# Editing a minibinder against a polyketide cyclase

The target is a polyketide cyclase from Actinomycetes, or possibly one domain of it.

Target sequence: MWKAEASCAASPSRVWQVMSNITAWPEMLPTCDAVEPVDNNQAGPGVNAAYVVRQPRLPKARWVITDWRPGEAFTWVSVVPGIRTTGIHEVTENPDGSTLRVGIDWSGPLAWLPKLLYSRLTKRYLQTEVTTFARLAESQ

Starting binder, 79 residues: SLEELERKLRQAEEYLRAARRQLRHARRQRREARRRGASPEEMEEIEFTIESLEDAIRMARRAIRKLRREIREERRRRQ

Here is the predicted structure of the unmutated complex.
């Protein structure tokens, strides 16, 4: 699993508001070109909500939320034959504000493929993502 | 190891062959769905499948090139 972490002065609730606003990510993140909800997600994000995400230099991916804990964390999964990709986004309280963590894990019989091709890029994108969310949460 | 690299190369080559077969099938499915006047929802799913297979092929080809380079380098080190 590849992880990135940042700290900020904003509260966990404020960080969550920024980080969980998935459809706004193309406007927040240089690492995200587009997010399109599948089936319009009328009730908003939650378990089973799905999104098609485009990122520079990565394949387009359909992600399905598998865990949604408001104010704390969400997990989503993208599956293609032989490869399961799990994305983790979480915030926890620390004495000076919040700690943000984002992570990616590849599993399955062909998990070595994306590890071979995308590990360096993924590490950079995770760091940019967590740093960007931290800065945005502090500016609110 | 050289043995591990060669196994991964064979896996990537089989994955590429499978993805190409699936892409041909998905393209036939698209033609048939167009003839039927399939719903926008059905057409969207077929197009997503095709795009996903095209991505898988690009990924496999890139992995094959990288593995072949690594194998050549490993063979040179063993001389």
């Amino acid at each position: 699993m590849w992880k990135a972490e940042a700290s900020c002065a904003a509260s966990p609730s404020r960080v969550w508001q920024v980080m969980s606003n998935i459809t706004a990510w193309p406007e927040m993140l240089p690492t995200c070109d587009a997010v399109e909800p599948v089936d319009n997600n009328q009730a908003g994000p939650g378990v089973n909500a799905a999104y098609v995400v485009r990122q520079p230099r990565l394949p387009k991916a359909r992600w399905v939320i598998t865990d949604w804990r408001p104010g704390e964390a969400f997990t989503w999964v993208s599956v293609v034959p032989g490869i399961r990709t799990t994305g983790i986004h979480e915030v926890t309280e620390n004495p000076d504000g919040s700690t943000l963590r984002v992570g990616i894990d590849w599993s399955g019989p062909l998990a070595w493929l994306p590890k071979l091709l995308y590990s360096r890029l993924t590490k950079r994108y995770l760091q940019t993502e967590v740093t960007t969310f931290a800065r945005l949460a502090e500016s609110q | 190891s050289l043995e591990e690299l060669e196994r991964k190369l064979r896996q990537a080559e089989e994955y590429l062959r499978a993805a190409r077969r699936q892409l041909r099938h998905a393209r036939r499915q698209r033609r048939e769905a167009r003839r039927r006047g399939a719903s926008p929802e059905e057409m969207e799913e077929i197009e997503f499948t095709i795009e996903s297979l095209e991505d898988a092929i690009r990924m496999a080809r890139r992995a094959i090139r990288k593995l072949r380079r690594e194998i050549r380098e490993e063979r040179r080190r063993r001389q």

The site includes a hydrophobic helical stretch of the target, with W112, L113, L116, L117 and Y118. Around it lie loop residues P59, K60, P81, P109 and L110, and strand residues R62, V80 and I83. The binder approaches with two helices. All structures and outcomes here are computed predictions, and none comes from an experiment.

## E to K at position 70

The first variant changes E to K at position 70, where the binder's second helix grazes target L116.

Predicted binding stays about level, and the starting design is kept. Lysine also just brushes L116, so charge seems to matter little at this edge.

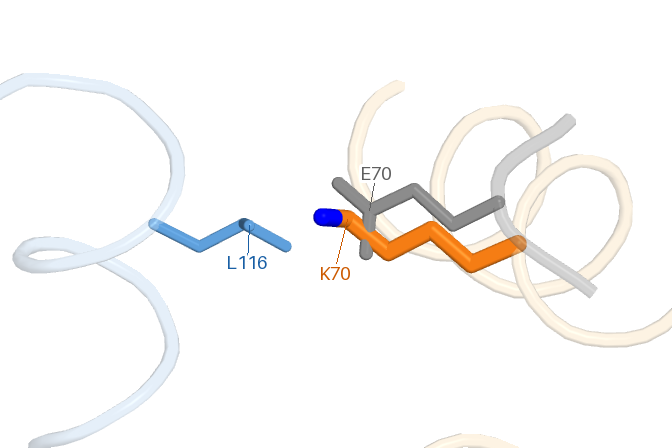
E to K at position 70, with the old side chain gray, the new one orange and target L116 blue. Dashes in these pictures mark polar contacts in a single prediction; a bond that most other predictions lack is treated as absent in the text.

## K to N at position 8, D to T at position 55, R to Q at position 78

Binder K8, in the first helix, rests against target W112. In the second helix, D55 meets target P59, while R78 has no lasting contact.

This variant is a better predicted binder and becomes the best design so far. N8 stays against W112, T55 reaches target V80 as well as P59, and Q78 remains free. Binder Y15 gains a hydrogen bond to the backbone of target P81, although salt bridges to target K60 and R62 and a contact with target V52 disappear. Threonine's methyl group plausibly suits proline and valine better than a carboxylate does, but the three edits cannot be credited separately.

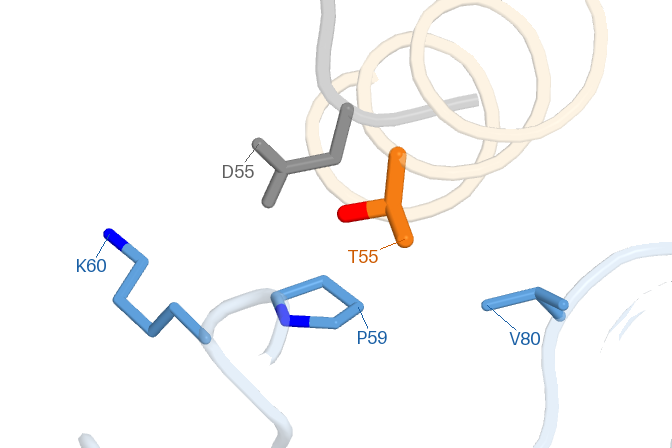
D to T at position 55, beside target P59, K60 and V80.

## A to V at position 63

Binder A63, in the second helix, sits against target L113 and L117.

Valine makes a poorer predicted binder and is dropped. It keeps both contacts and adds target W112, while binder M59 trades target Y118 for I83 and P114. A branched side chain may crowd this close approach between helices: extra contacts need not mean a better fit.

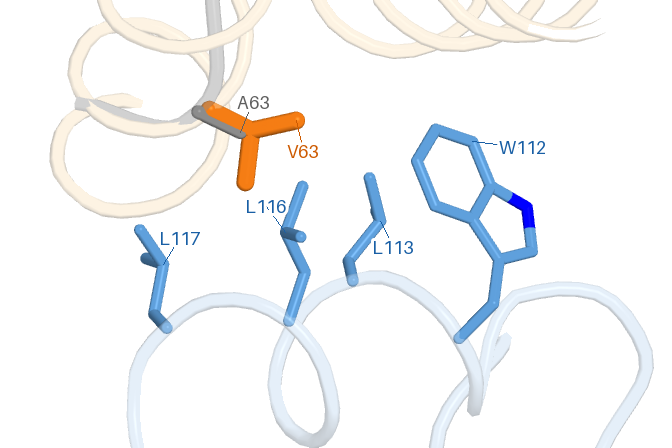
A to V at position 63, among target W112, L113, L116 and L117.

## Y to H at position 15, F to D at position 48, A to L at position 56

Binder Y15, in the first helix, lies against target P81, L110 and L113 and hydrogen-bonds to the P81 backbone. In the second helix, F48 leans on target R62 and A56 skims P81.

The result is a poorer predicted binder, so none of the edits is kept. H15 meets target L110 and W112 but lacks the hydrogen bond, D48 hardly reaches R62, and L56 touches L110. Losing two large aromatic rings may hurt, though the leucine could also be responsible.

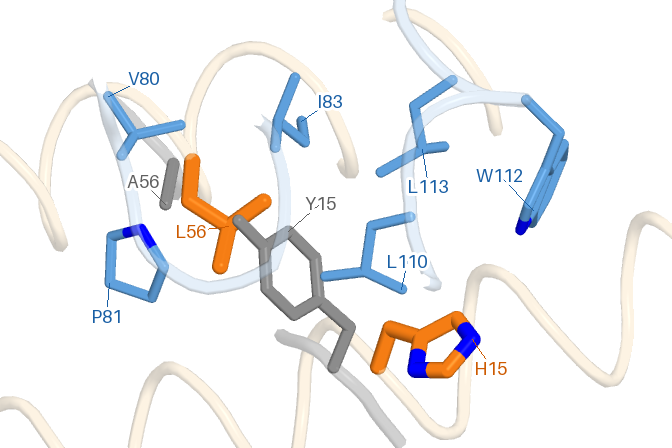
Y to H at position 15 and A to L at position 56, near target P81, L110, W112 and L113.

## F to Y at position 48, A to L at position 56, K to G at position 66

Along the binder's second helix, F48 contacts target R62, A56 grazes target P81, and K66 lies against target L116.

This combination is a far poorer predicted binder and is discarded. Y48 keeps R62 and L56 meets target I83 and L110, but G66 loses L116. Binder N8 also leaves target W112, and binder Q11 loses its hydrogen bond to that residue. Removing a side chain at one spot while adding bulk at another may unseat the first helix.

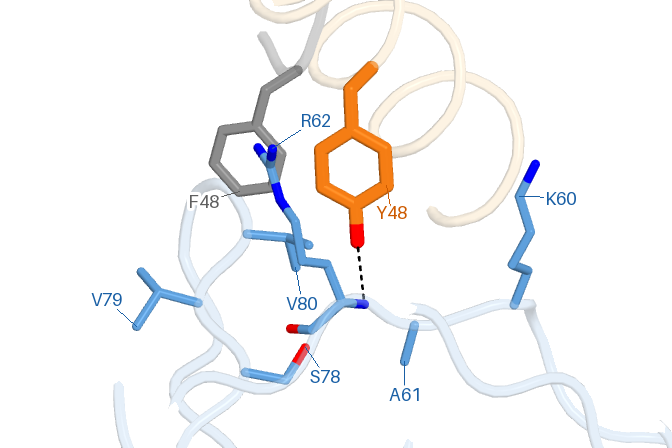
F to Y at position 48, near target K60, R62, V79 and V80.

## A to L at position 56

Here binder A56, only lightly in contact with target P81, changes alone.

Leucine gives a poorer predicted binder, so alanine stays. L56 settles against P81, but binder Y15 stops packing there and binder Q11 loses target L110. The larger residue seems to compete with its neighbours for the same surface.

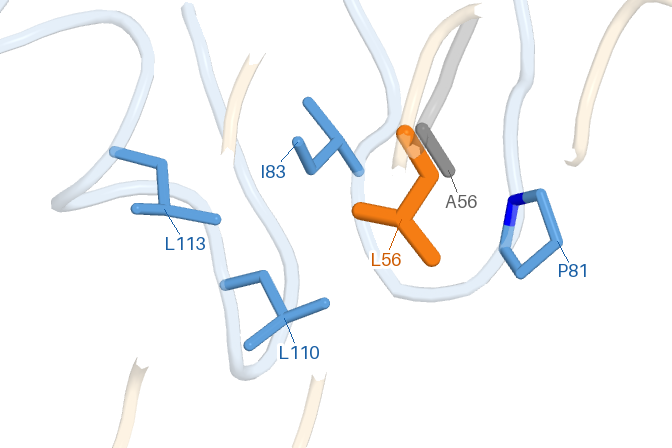
A to L at position 56, with target P81, I83, L110 and L113.

## Q to Y at position 11

Binder Q11, in the first helix, nestles against target L110 and W112 and hydrogen-bonds to the latter.

With tyrosine, the design is a much poorer predicted binder, and the edit is rejected. Y11 retains only the packing against W112. A rigid ring probably cannot place a polar group where glutamine's flexible amide does.

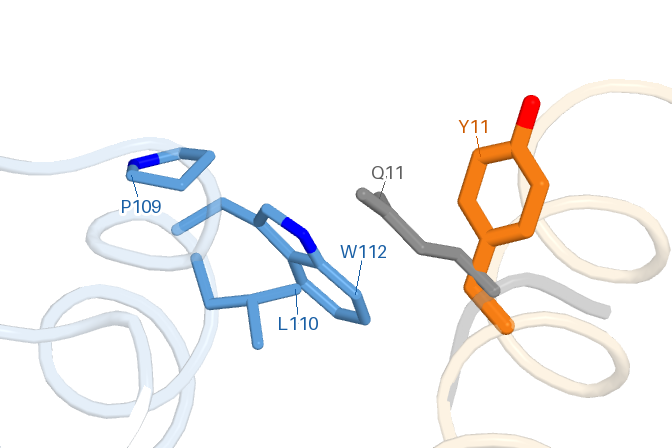
Q to Y at position 11, beside target P109, L110 and W112.

## F to H at position 48

The ring of binder F48 rests on R62 in a target strand.

The histidine variant is a better predicted binder and is now the best design so far. H48 rests on the same arginine, so the contacts do not explain the gain. A smaller, more polar ring may suit these charged surroundings.

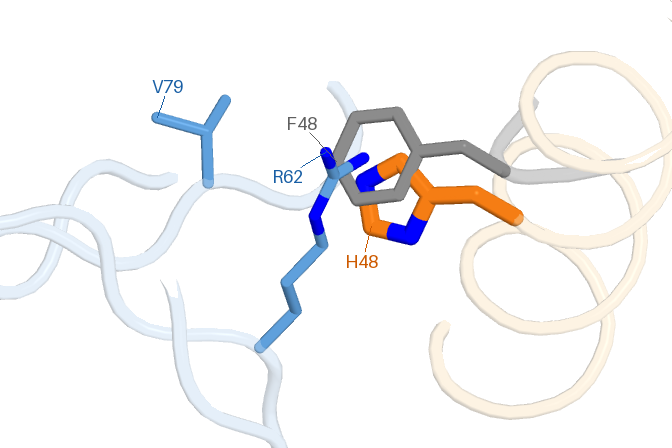
F to H at position 48, with target R62 and V79.

## L to V at position 53, T to S at position 55, R to E at position 62

In the binder's second helix, L53 brushes target P81, T55 contacts target P59 and V80, and the binder's own R62 lies along target L117.

Together the edits yield a poorer predicted binder and are set aside. V53 and E62 keep their predecessors' contacts, but S55 loses V80 and scarcely reaches P59. Threonine's missing methyl group is a plausible cause, though this variant does not isolate it.

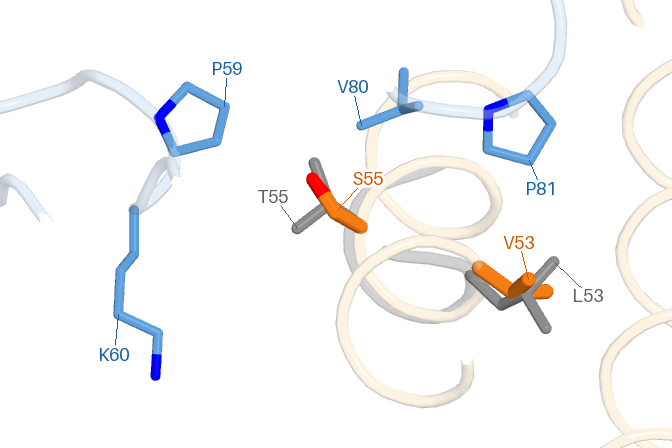
T to S at position 55 and L to V at position 53, near target P59, K60, V80 and P81.

## N to D at position 8, E to R at position 45, E to K at position 51

Binder N8 touches target W112. In the second helix of the best design so far, E45 has no stable partner and E51 forms a salt bridge with target K60.

A far poorer predicted binder results, and nothing is carried forward. D8 still meets W112, while neither R45 nor K51 holds a contact. The salt bridge is gone, and new positive charges near target K60 and R62 may be repelled.

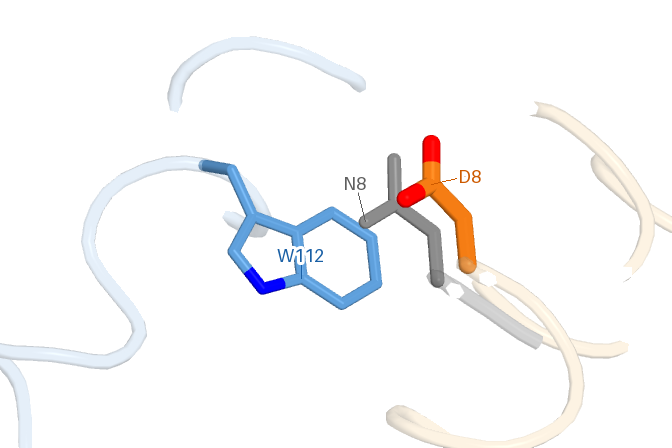
N to D at position 8, beside target W112.

## A to L at position 56, with H48 present

Binder A56 still only skims target P81 in the design carrying H48.

The variant is a poorer predicted binder and is not kept. L56 contacts target P81 and L110, while binder Q11 loses L110 and binder Y15 loses both its packing and its hydrogen bond at P81. Leucine again appears to displace the first helix's contacts.

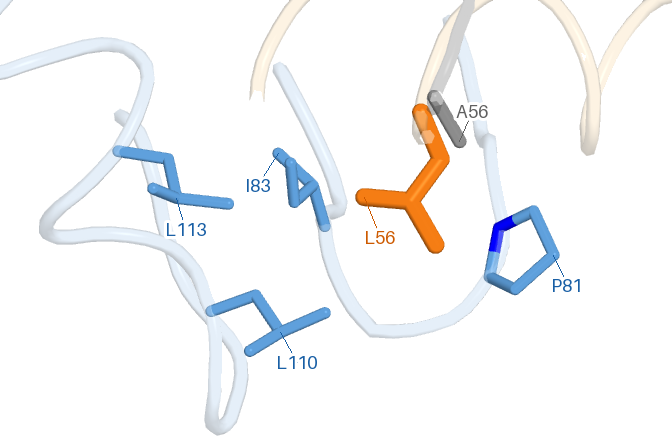
A to L at position 56, among target P81, I83, L110 and L113.

## A to G at position 63, K to I at position 66, E to N at position 70

These binder residues face the target's helical leucines: A63 contacts L113 and L117, K66 contacts L116, and E70 grazes L116.

This set makes a better predicted binder and takes over as the best design so far. G63 lightly touches all three leucines, I66 sits against L116, and N70 has no steady partner. Binder Q11 gains a hydrogen bond to the backbone of target P109, and binder S52 meets target V80. Glycine may allow a closer approach while isoleucine offers a nonpolar match for L116, but their separate effects are unknown.

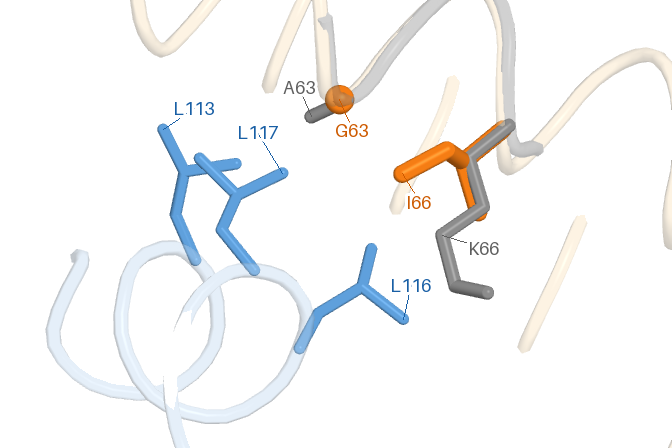
A to G at position 63 and K to I at position 66, with target L113, L116 and L117.

## A to G at position 12, A to L at position 56, A to L at position 60

Binder A12, in the first helix, touches target W112. In the second, A56 and A60 just reach target P81 and L113, respectively.

The variant is about an equally good predicted binder, so the best design so far stands. G12 nearly loses W112, L56 meets P81, and L60 meets target L110 and L113. Binder Y15 moves from P81 to target P109, and binder Q11 stops packing against W112. Gains and losses may cancel.

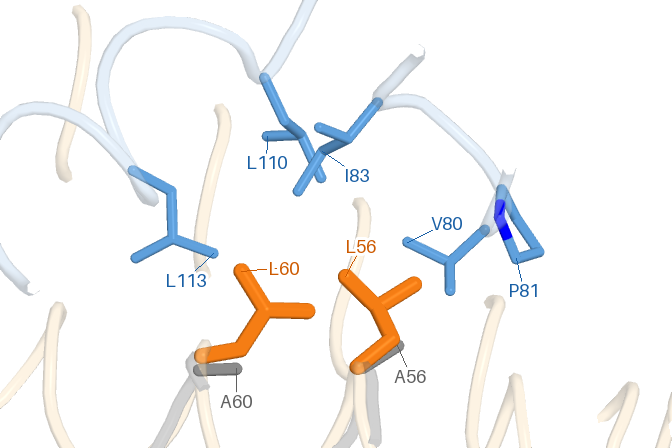
A to L at positions 56 and 60, near target P81, I83, L110 and L113.

## A to L at position 56, with G63, I66 and N70 present

Binder A56, again at the fringe of target P81, is the only residue changed.

Predicted binding is essentially unchanged, and alanine is retained. L56 lies against P81. Binder Y15 loses its hydrogen bond and target L113 but finds target G82 and P109. Those substitute contacts may explain why this background tolerates a leucine that earlier ones do not.

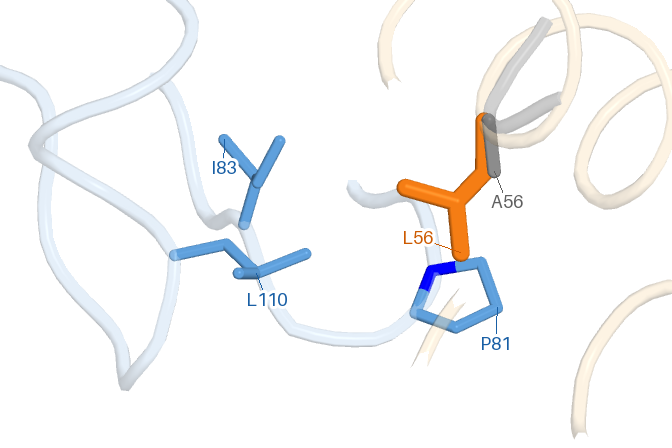
A to L at position 56, beside target P81, I83 and L110.

## Q to Y at position 11, A to Y at position 60, L to F at position 67

Binder Q11 now hydrogen-bonds to target P109 and W112 and lies against L110 and W112. Binder A60 brushes target L113, and L67, further along the second helix, contacts target W112 and L116.

The three aromatic rings produce a far poorer predicted binder and are dropped. Y11 loses both hydrogen bonds, and F67 loses L116. Y60 meets L110 and L113 and takes over the bond from binder Y15 to the target P81 backbone. Tyrosine at position 11 is very costly alone in an earlier design, making it the likeliest cause.

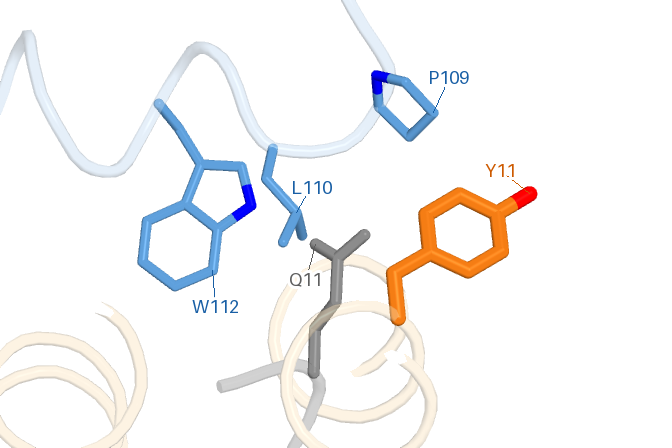
Q to Y at position 11, with target P109, L110 and W112.

## S to T at position 52

Binder S52, in the second helix, sits against target V80.

Threonine makes neither a better nor a poorer predicted binder, and serine stays. T52 keeps the same contact, so its extra methyl group seems to add little.

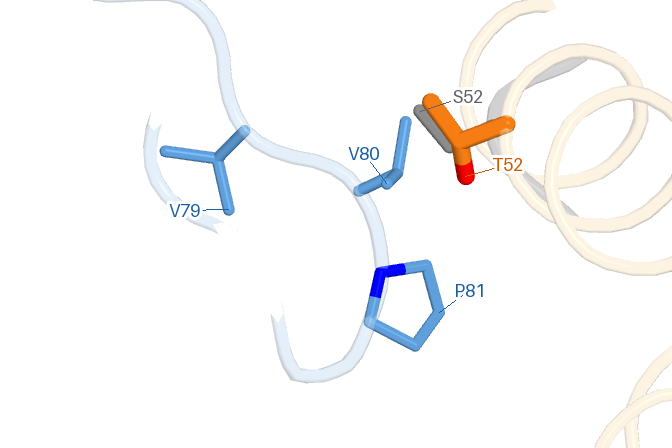
S to T at position 52, near target V79, V80 and P81.

## Q to L at position 11

Binder Q11 links the backbone of target P109 to W112 through hydrogen bonds, while packing against L110 and W112.

The leucine variant is a poorer predicted binder and is discarded. L11 merely grazes W112, and binder A12 loses that residue too. Leucine is near glutamine in size but has no side-chain hydrogen bonds to offer, which suggests the amide matters.

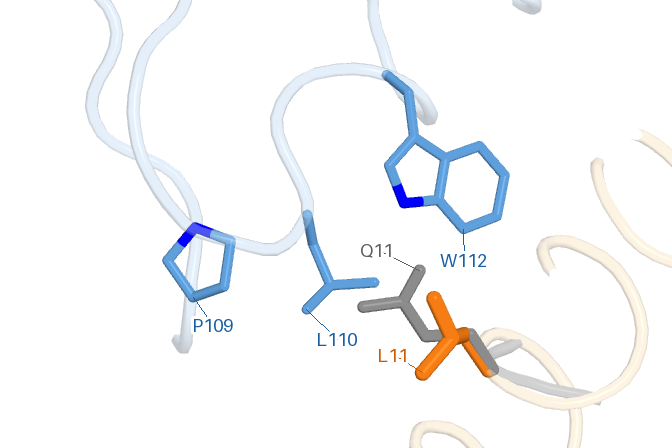
Q to L at position 11, beside target P109, L110 and W112.

## Q to L at position 11, R to V at position 62, I to P at position 66

Binder Q11 engages target P109, L110 and W112, while binder R62 and I66 rest on target L117 and L116, respectively.

This is a much poorer predicted binder, and it is not kept. The variant cannot be placed reliably on the target, so its contacts are unknown. Proline lacks the backbone NH that a helix uses and may disrupt the second helix, compounding the loss of glutamine.

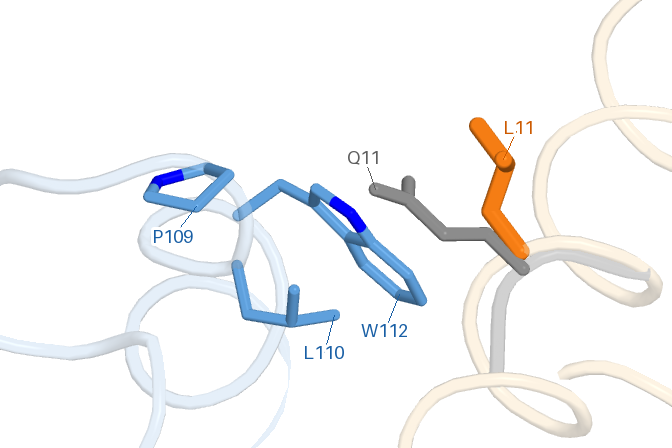
Q to L at position 11, with the variant laid onto the earlier design's pose beside target P109, L110 and W112.

## E to S at position 51

In the best design so far, binder E51 makes only glancing contact with target K60.

The serine variant is a comparable predicted binder, so glutamate remains. S51 also just reaches K60, suggesting that a negative charge here is dispensable in this design.

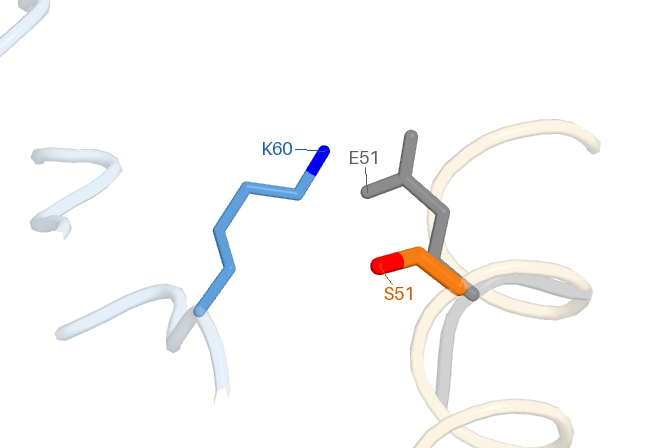
E to S at position 51, with target K60.

## The final design

The overall best carries K to N at position 8, F to H at 48, D to T at 55, A to G at 63, K to I at 66, E to N at 70 and R to Q at 78. It is a far better predicted binder than the start, and its interface is modelled with confidence.

Final sequence: SLEELERNLRQAEEYLRAARRQLRHARRQRREARRRGASPEEMEEIEHTIESLETAIRMARRGIRILRRNIREERRRQQ

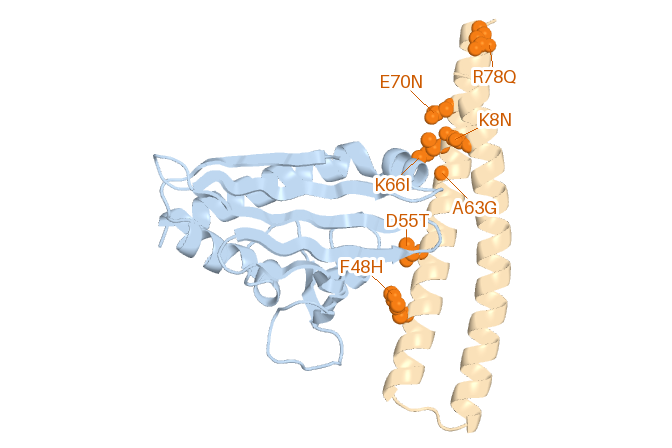
The whole final complex, with the target pale blue, the binder pale orange and side chains that differ from the start as orange spheres.

## What this target wants from a binder

The predictions favor covering the target's hydrophobic helix while hydrogen-bonding to nearby loops. On the binder's first helix, the clearest preference is glutamine at position 11, which bonds to target W112 and the P109 backbone; tyrosine and leucine both fare worse. Binder N8 and A12 also meet W112, and Y15 spans target P81, L110 and L113, although its contacts can sometimes rearrange without cost.

On the second helix, the favored design sets nonpolar M59, I66 and L67 against the target's helical patch, with binder R62 along target L117. It has a very small residue at position 63 and threonine at 55, though these, like I66, arrive only alongside other edits. Histidine at 48, against target R62, improves predicted binding on its own. Binder positions 51, 52 and 70 tolerate the single edits tried.

The predictions disfavor valine at binder position 63, and leucine at 56 is neutral at best. Less directly, the combined variants argue against glycine or proline at 66 and against added positive charge facing target K60 and R62.